# Redesigning a nanobody against a YgiT-type zinc finger protein

The target was a YgiT-type zinc finger domain-containing protein from Lentisphaerota.

Target sequence: MICDNCGKNRAFKRKMTHSYGKGKNLVLIENIPVIDCPDCGEQVLTSDTLKEIENIRKGGDKQLKQRFIPVAQFA

Starting nanobody, numbered sequentially: QVQLVESGGGLVQAGGSLRLSCAASGSDLSDALMGWYRQAPGKQRELVAAIVFLGLKSYADSVKGRFTLSRDNAKNTVYLQMNSLKPEDTAVYYCNVYDNGDYWGQGTQVTVSS

Folding the sequences together gives this model.
Amino acid sequence: MICDNCGKNRAFKRKMTHSYGKGKNLVLIENIPVIDCPDCGEQVLTSDTLKEIENIRKGGDKQLKQRFIPVAQFA
Amino acid sequence: QVQLVESGGGLVQAGGSLRLSCAASGSDLSDALMGWYRQAPGKQRELVAAIVFLGLKSYADSVKGRFTLSRDNAKNTVYLQMNSLKPEDTAVYYCNVYDNGDYWGQGTQVTVSS
């Protein structure tokens, strides 16, 4: 697809996972749709995707799936 | 708390360019949303461009290809390069930082004359 930054037709869609917060407040967001351009390095997401991510961050723990995650700690 | 310093607005002819900057101070802004919204008279405030985690960026459809957002991590500053400006881009532009709360700048007027 056409990259809006450099104009080349090599941009592609991919999914990514990102976490934010710490400890008990850690939130994992999976399958985030992003558009990557391998030529200029621009990584973008739609405004709708951004709104979804920000709603998750502001609402925190509501309607999120829960998983048990093993935690290793150095003292 | 987050403090914001905006600059770069003004009057420009259509087809011209402006560069807005917003410097933010805070202890840890690595996960913060930093970006720009705009509001024209009689209209709702709309997203223009934002940068989030890992340098991911989001642009409004109306500015794609004309506006470029960048961040200087050493200065905690975002820049909005606005090229090929149109009269429709006339608005008050607000810097926004979200990090456990919304922080807004005072707004800077951008006026594009035909």
């Amino acid at each position: 697809m056409i990259c809006d930054n450099c104009g080349k037709n090599r941009a592609f869609k991919r999914k990514m996972t990102h976490s934010y917060g710490k400890g008990k407040n850690l939130v994992l967001i999976e399958n985030i749709p992003v558009i990557d351009c391998p030529d200029c390095g621009e990584q973008v997401l739609t405004s709708d995707t951004l709104k979804e991510i920000e709603n998750i961050r502001k609402g925190g723990d509501k309607q999120l799936k829960q998983r048990f995650i093993p935690v290793a700690q150095f003292a | 708390q987050v403090q914001l310093v905006e600059s770069g607005g003004g009057l420009v002819q259509a087809g011209g360019s402006l560069r807005l900057s917003c410097a933010a101070s805070g202890s840890d802004l690595s996960d913060a949303l930093m970006g720009w919204y705009r509001q024209a008279p009689g209209k709702q405030r709309e997203l223009v461009a934002a940068i989030v985690f890992l340098g991911l960026k989001s642009y409004a459809d109306s500015v794609k290809g004309r506006f470029t957002l960048s961040r200087d991590n050493a200065k905690n500053t975002v820049y909005l390069q606005m090229n090929s400006l149109k009269p429709e881009d006339t608005a008050v532009y607000y810097c926004n930082v979200y990090d456990n709360g919304d922080y807004w700048g005072q707004g800077t007027q951008v006026t594009v004359s035909s």

All structures and binding effects described here were computed, not measured.

## CDR2 and the target's strands

The first trial changed the binder's Val52 to Phe and Leu54 to Tyr. Val52 had only grazed target Leu45 and Leu50, and Leu54 had brushed target Met16, His18 and Gln43. Against the starting design, predicted binding was worse. No reliable complex emerged, and neither change could be blamed individually.

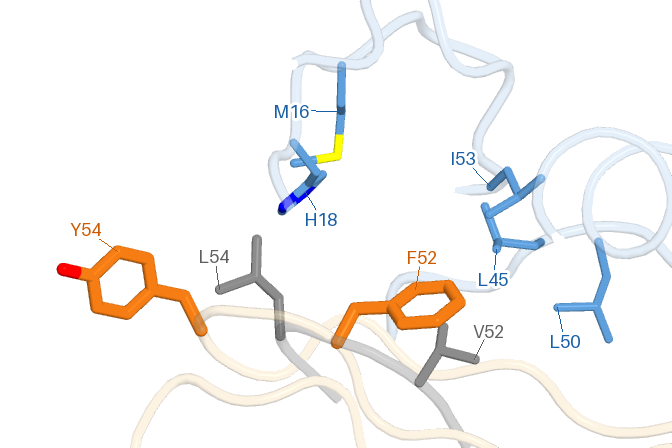
Val52 to Phe and Leu54 to Tyr, with old side chains gray, new ones orange, and target Met16, His18, Leu45 and Leu50 blue. Dashes in these pictures mark polar contacts in a single prediction; some don't hold up in repeat predictions, and the text doesn't count them.

Binder Lys57, changed next to Thr, had formed a salt bridge with target Glu42 and backbone hydrogen bonds with target Gln43 and Leu45. In the prediction, this looked like a step backward. The binder could not be placed with confidence, leaving the cause unclear.

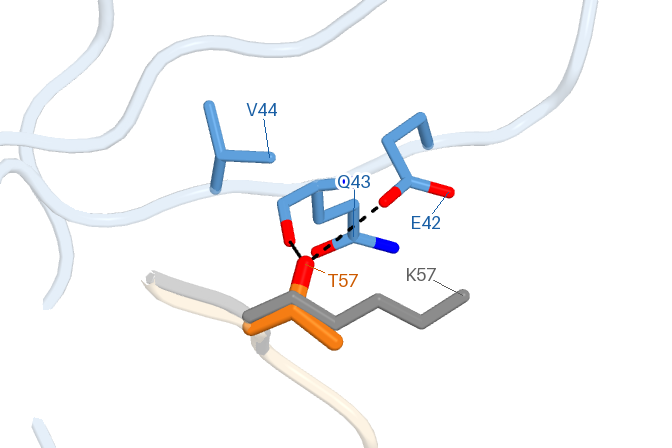
Lys57 to Thr, beside target Glu42, Gln43 and Val44.

When the same salt-bridging Lys57 was changed to Leu, predicted binding was essentially unchanged. Leucine kept the backbone bonds and still lay against target Glu42, suggesting that the charge was dispensable. The starting design remained the best so far.

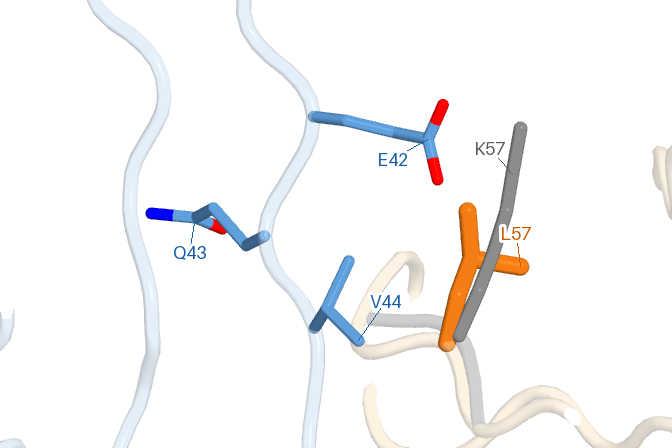
Lys57 to Leu, beside target Glu42, Gln43 and Val44.

Binder Leu56, which rested on target Met16, Val34, Gln43 and Leu45, was changed to Glu. For this variant, binding was expected to deteriorate. No dependable pose was found, perhaps because burying a charge on this mostly nonpolar patch was costly.

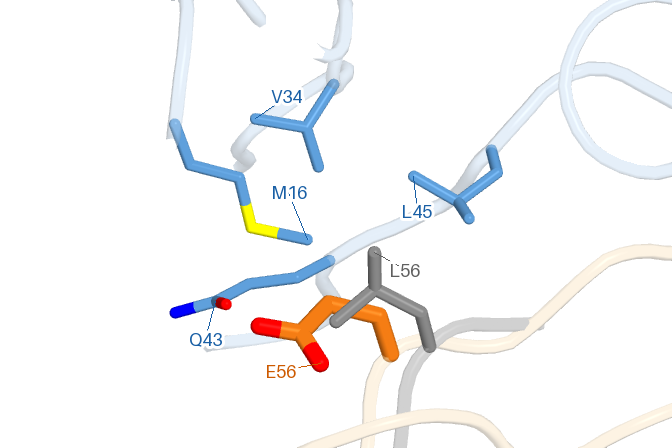
Leu56 to Glu, with target Met16, Val34, Gln43 and Leu45.

On that same patch, Leu56 was then changed to Phe. This sequence was predicted to bind more tightly and became the best design so far. The ring touched target Met16, Val34, Gln43 and Val44, and binder Tyr37 gained a hydrogen bond to target Glu54. A broader hydrophobic face probably covered the patch better.

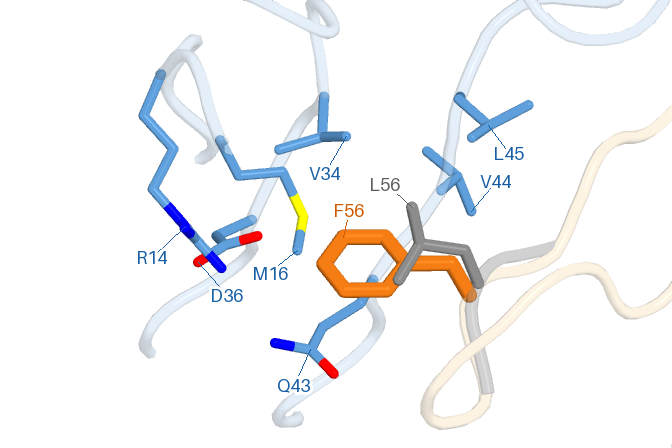
Leu56 to Phe, with target Met16, Val34, Gln43 and Val44.

Binder Phe53, now against target Met16, His18, Ile32 and Leu45, was changed to Tyr. Compared with the best design so far, the computed result was far worse. There was no trustworthy pose to inspect, but the added hydroxyl may have lacked room or a hydrogen-bonding partner.

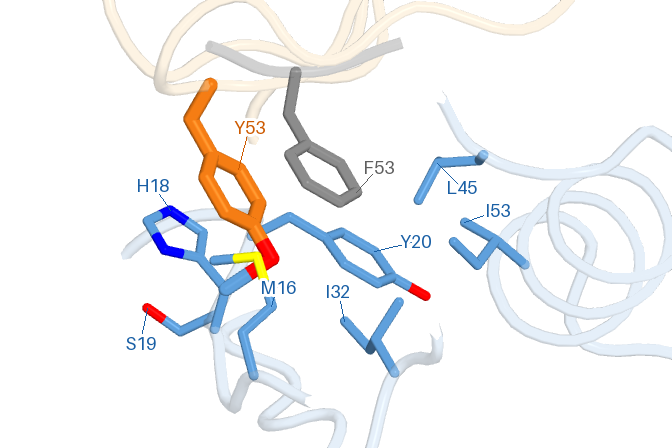
Phe53 to Tyr, among target Met16, His18, Ile32 and Leu45.

## Where the strands meet the helix

Binder Ser58 was changed to Tyr. The serine had hydrogen-bonded to the backbone of target Leu45, Thr46 and Ser47 and touched target Leu45 and Leu50. The prediction looked like a wash, and serine stayed. Tyrosine lay across target Thr46, Ser47 and Leu50, while binder Tyr37 and Leu47 lost contacts with the helix, so gains and losses may have cancelled.

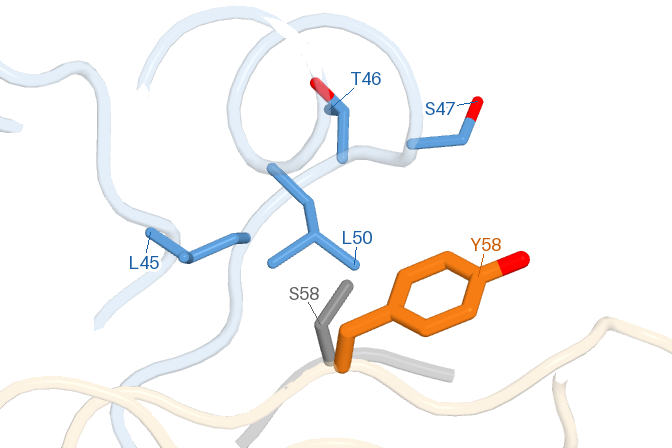
Ser58 to Tyr, beside target Leu45, Thr46, Ser47 and Leu50.

Binder Val52 by now sat against target Leu45 and Leu50. When it was changed to Tyr, modelled binding was greatly weakened. Tyrosine reached target Leu45 and Ile53 and hydrogen-bonded to target Arg57, but binder Leu33, Leu47 and Leu54 lost contacts. The bulky ring probably disturbed the surrounding fit, as Phe may have done here in the first trial.

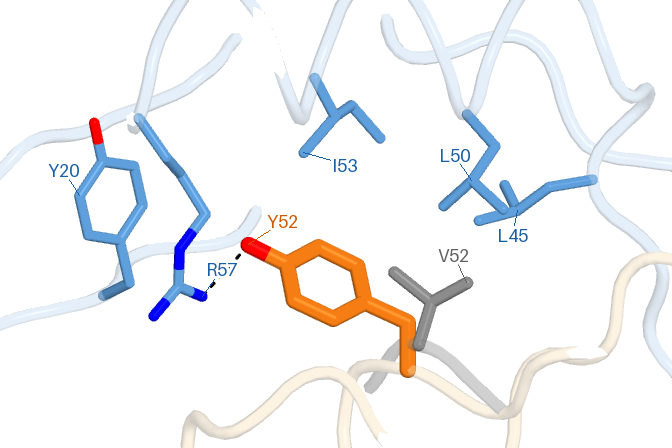
Val52 to Tyr, with target Leu45, Leu50, Ile53 and Arg57.

Binder Phe56, lying on target Met16, Val34, Gln43 and Val44, was changed to Gln. For this variant, predicted binding deteriorated. Glutamine hydrogen-bonded to target Gln43 but left both valines, and binder Asp31 and Leu33 lost contacts with target Arg57. A polar bond apparently could not replace the hydrophobic cover.

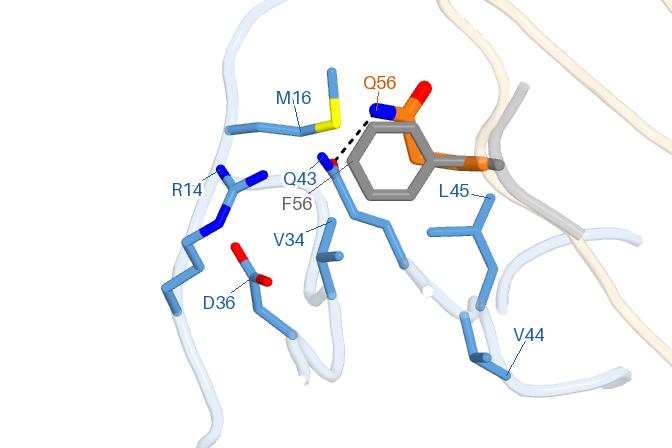
Phe56 to Gln, with target Met16, Val34, Gln43 and Val44.

The next trial combined Val52 to Ile, beside target Leu45 and Leu50, with Phe56 to Tyr, on the patch around target Val34. The sequence was predicted to bind about as tightly, and neither change was kept. Isoleucine touched the same leucines, while tyrosine retained the ring's contacts and added hydrogen bonds to target Arg14 and Asp36. Both seemed tolerated, although opposing effects could have been hidden.

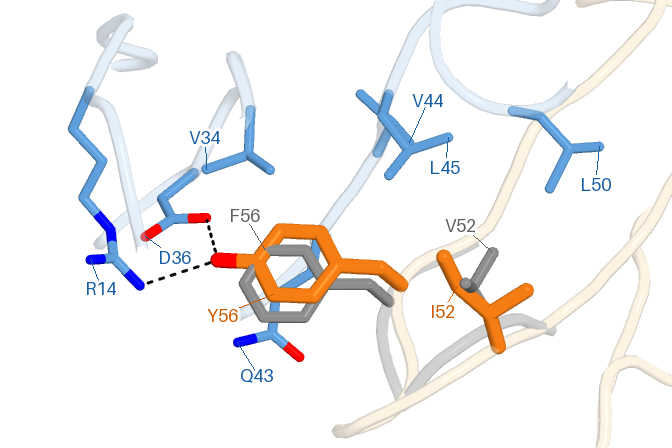
Val52 to Ile and Phe56 to Tyr, with target Arg14, Val34, Asp36, Leu45 and Leu50.

Binder Phe53 was then changed to Trp, together with Gly55 to Val. The phenylalanine had contacted target Met16, His18, Ile32 and Leu45, while the glycine scarcely reached target Gln43. The pair was computed to bind better than the best design so far, and both were carried forward. Tryptophan met target His18, Tyr20, Ile29 and Ile53, valine only skimmed target His18 and Gln43, and binder Asp31 gained a hydrogen bond to the backbone of target Gly21. The loop may have settled differently, but this trial could not apportion the credit.

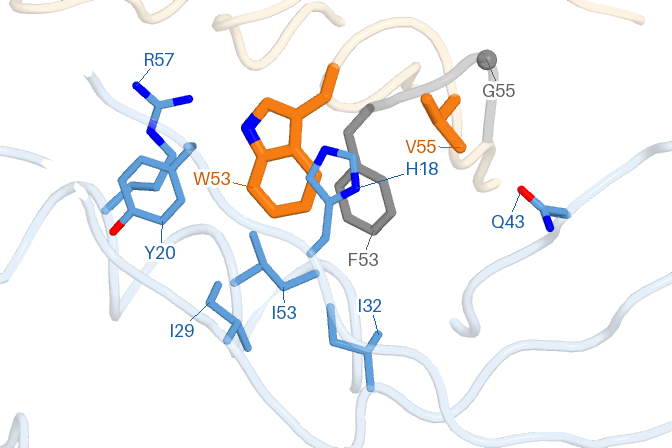
Phe53 to Trp and Gly55 to Val, with target His18, Tyr20, Ile29, Gln43 and Ile53.

Binder Phe56, now touching target Met16, His18, Val34, Gln43 and Leu45, was changed back to Leu. This looked like a setback in the prediction. Leucine no longer reached target Met16 or His18, supporting the idea that the ring's breadth mattered.

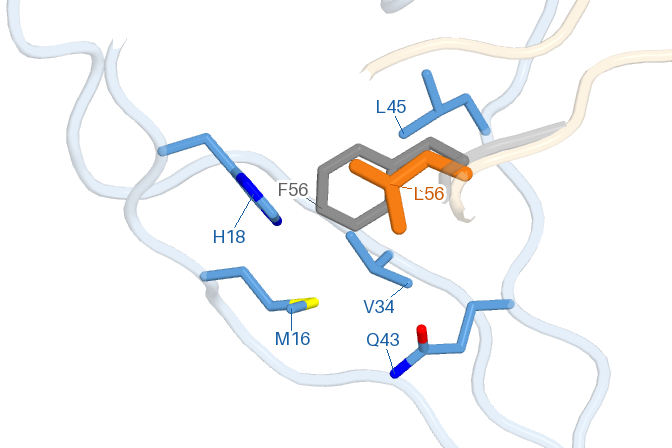
Phe56 to Leu, with target Met16, His18, Val34, Gln43 and Leu45.

Binder Trp53 occupied the pocket formed by target His18, Tyr20, Ile29 and Ile53. When it was changed to Glu, predicted binding fell sharply. No convincing complex resulted; a carboxylate was presumably ill suited to these aromatic and aliphatic neighbours.

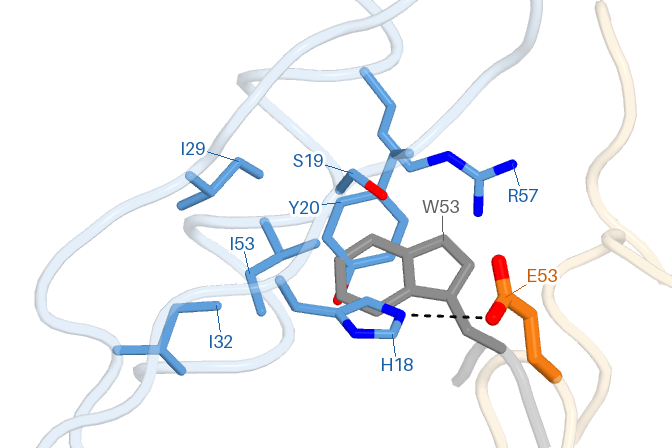
Trp53 to Glu, among target His18, Tyr20, Ile29 and Ile53.

Ser58 to Tyr was tried again, with the binder's serine now touching target Leu45 and Leu50 and bonding to the former's backbone. For this variant, predicted binding improved, and the change was kept. Tyrosine again covered target Thr46, Ser47 and Leu50. Binder Tyr59 gained a hydrogen bond to target Glu42, and binder Asp102 a salt bridge with target Lys58. The binder's Tyr37 and Leu47 contacts had already gone, so the ring may have had less to displace this time.

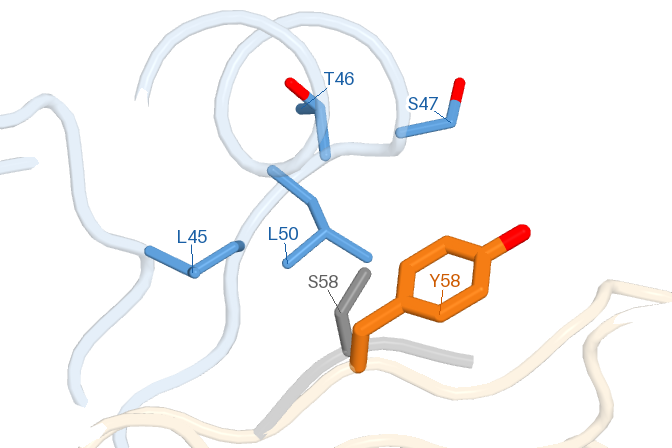
Ser58 to Tyr, with target Leu45, Thr46, Ser47 and Leu50.

## Around target Tyr20 and Arg57

Binder Trp53, still against target His18, Tyr20, Ile29 and Ile53, was changed to His. The sequence bound with similar modelled tightness, and tryptophan stayed. Histidine lost both isoleucines but kept target His18 and Tyr20, and its hydrogen bonds to target His18 and Arg57 plausibly compensated.

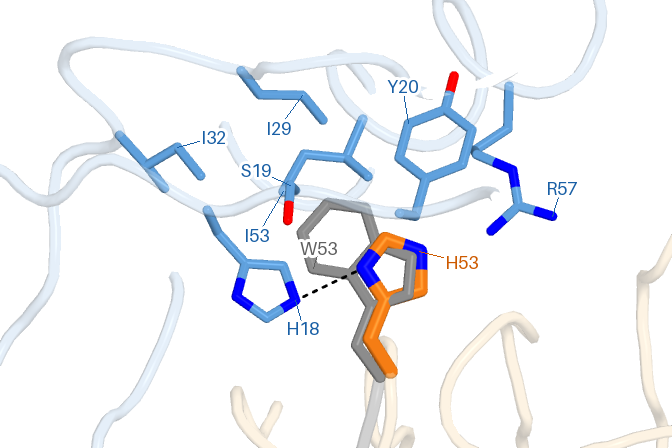
Trp53 to His, with target His18, Tyr20 and Arg57.

In CDR3, Asn100, which had no lasting contact with the target, was changed to Lys. The computed result was equivalent to the best design so far, and the change was dropped. Lysine found no steady partner either, which probably explained the indifference, despite a new salt bridge between binder Asp31 and target Lys22.

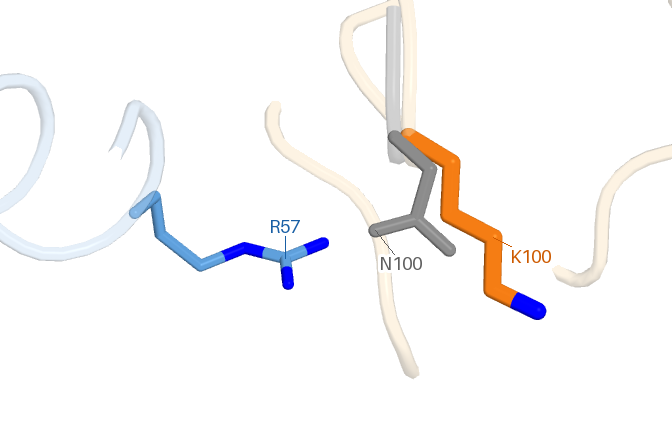
Asn100 to Lys, with target Arg57.

Back in the pocket around target Tyr20, binder Trp53 was changed to Ile. The prediction looked like a large step backward. The new side chain touched target His18 and Tyr20 but missed target Ile29 and Ile53. It seemingly offered neither a large ring's reach nor histidine's compensating hydrogen bonds.

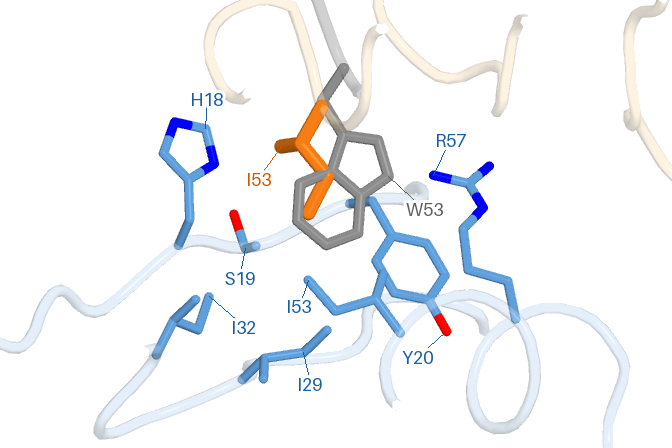
Trp53 to Ile, among target His18, Tyr20, Ile29 and Ile53.

When Trp53, in that same pocket, was changed to Phe, predicted binding improved, and the change was kept. Phenylalanine retained target His18, Tyr20, Ile29 and Ile53. Binder Phe56 reached target Ile32 and binder Asn100 bonded to target Arg57, although binder Asp102 lost its salt bridge. The smaller ring probably fitted more comfortably, hinting that the earlier paired gain owed more to Val55 than to tryptophan.

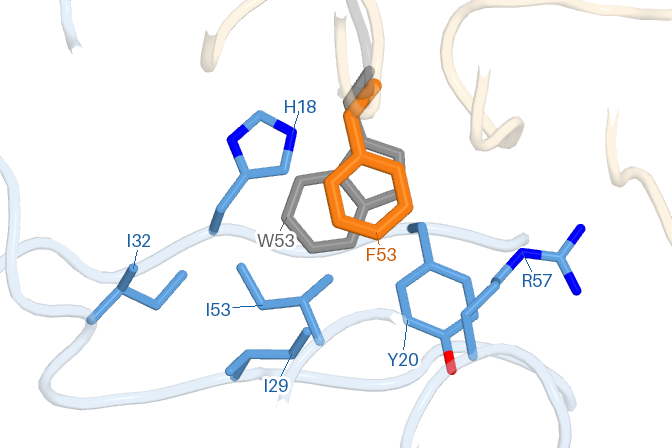
Trp53 to Phe, among target His18, Tyr20, Ile29 and Ile53.

## The whole interface

The best design overall carried Gly55 to Val, Leu56 to Phe and Ser58 to Tyr, and was predicted to bind far better than the start, with a confidently modelled interface.

Final sequence: QVQLVESGGGLVQAGGSLRLSCAASGSDLSDALMGWYRQAPGKQRELVAAIVFLVFKYYADSVKGRFTLSRDNAKNTVYLQMNSLKPEDTAVYYCNVYDNGDYWGQGTQVTVSS

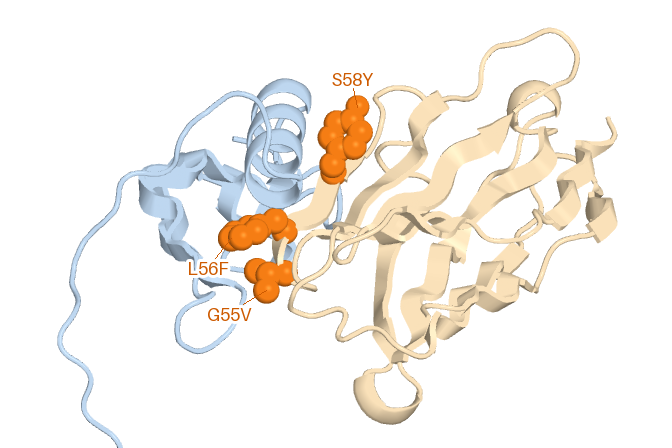
The final complex, with the target pale blue, the binder pale orange and side chains differing from the start as orange spheres.

The predictions favored an interface carried by aromatic residues in CDR2: Phe53 against target His18, Tyr20, Ile29 and Ile53, Phe56 over target Met16 and Val34, and Tyr58 at the start of the helix. Tyr58 helped only in the later background containing Val55, a change never tested alone. Binder position 57 supplied backbone pairing with target Gln43 and Leu45 and did not need its charge, while CDR1 and CDR3 added contacts around target Arg57 and Lys58.

On the binder, the predictions favored keeping position 52 compact and aliphatic, and avoiding Tyr, Ile or Glu at 53, Glu or Gln at 56, and Thr at 57. Well-fitted hydrophobic rings generally served this target better than added hydrogen bonds.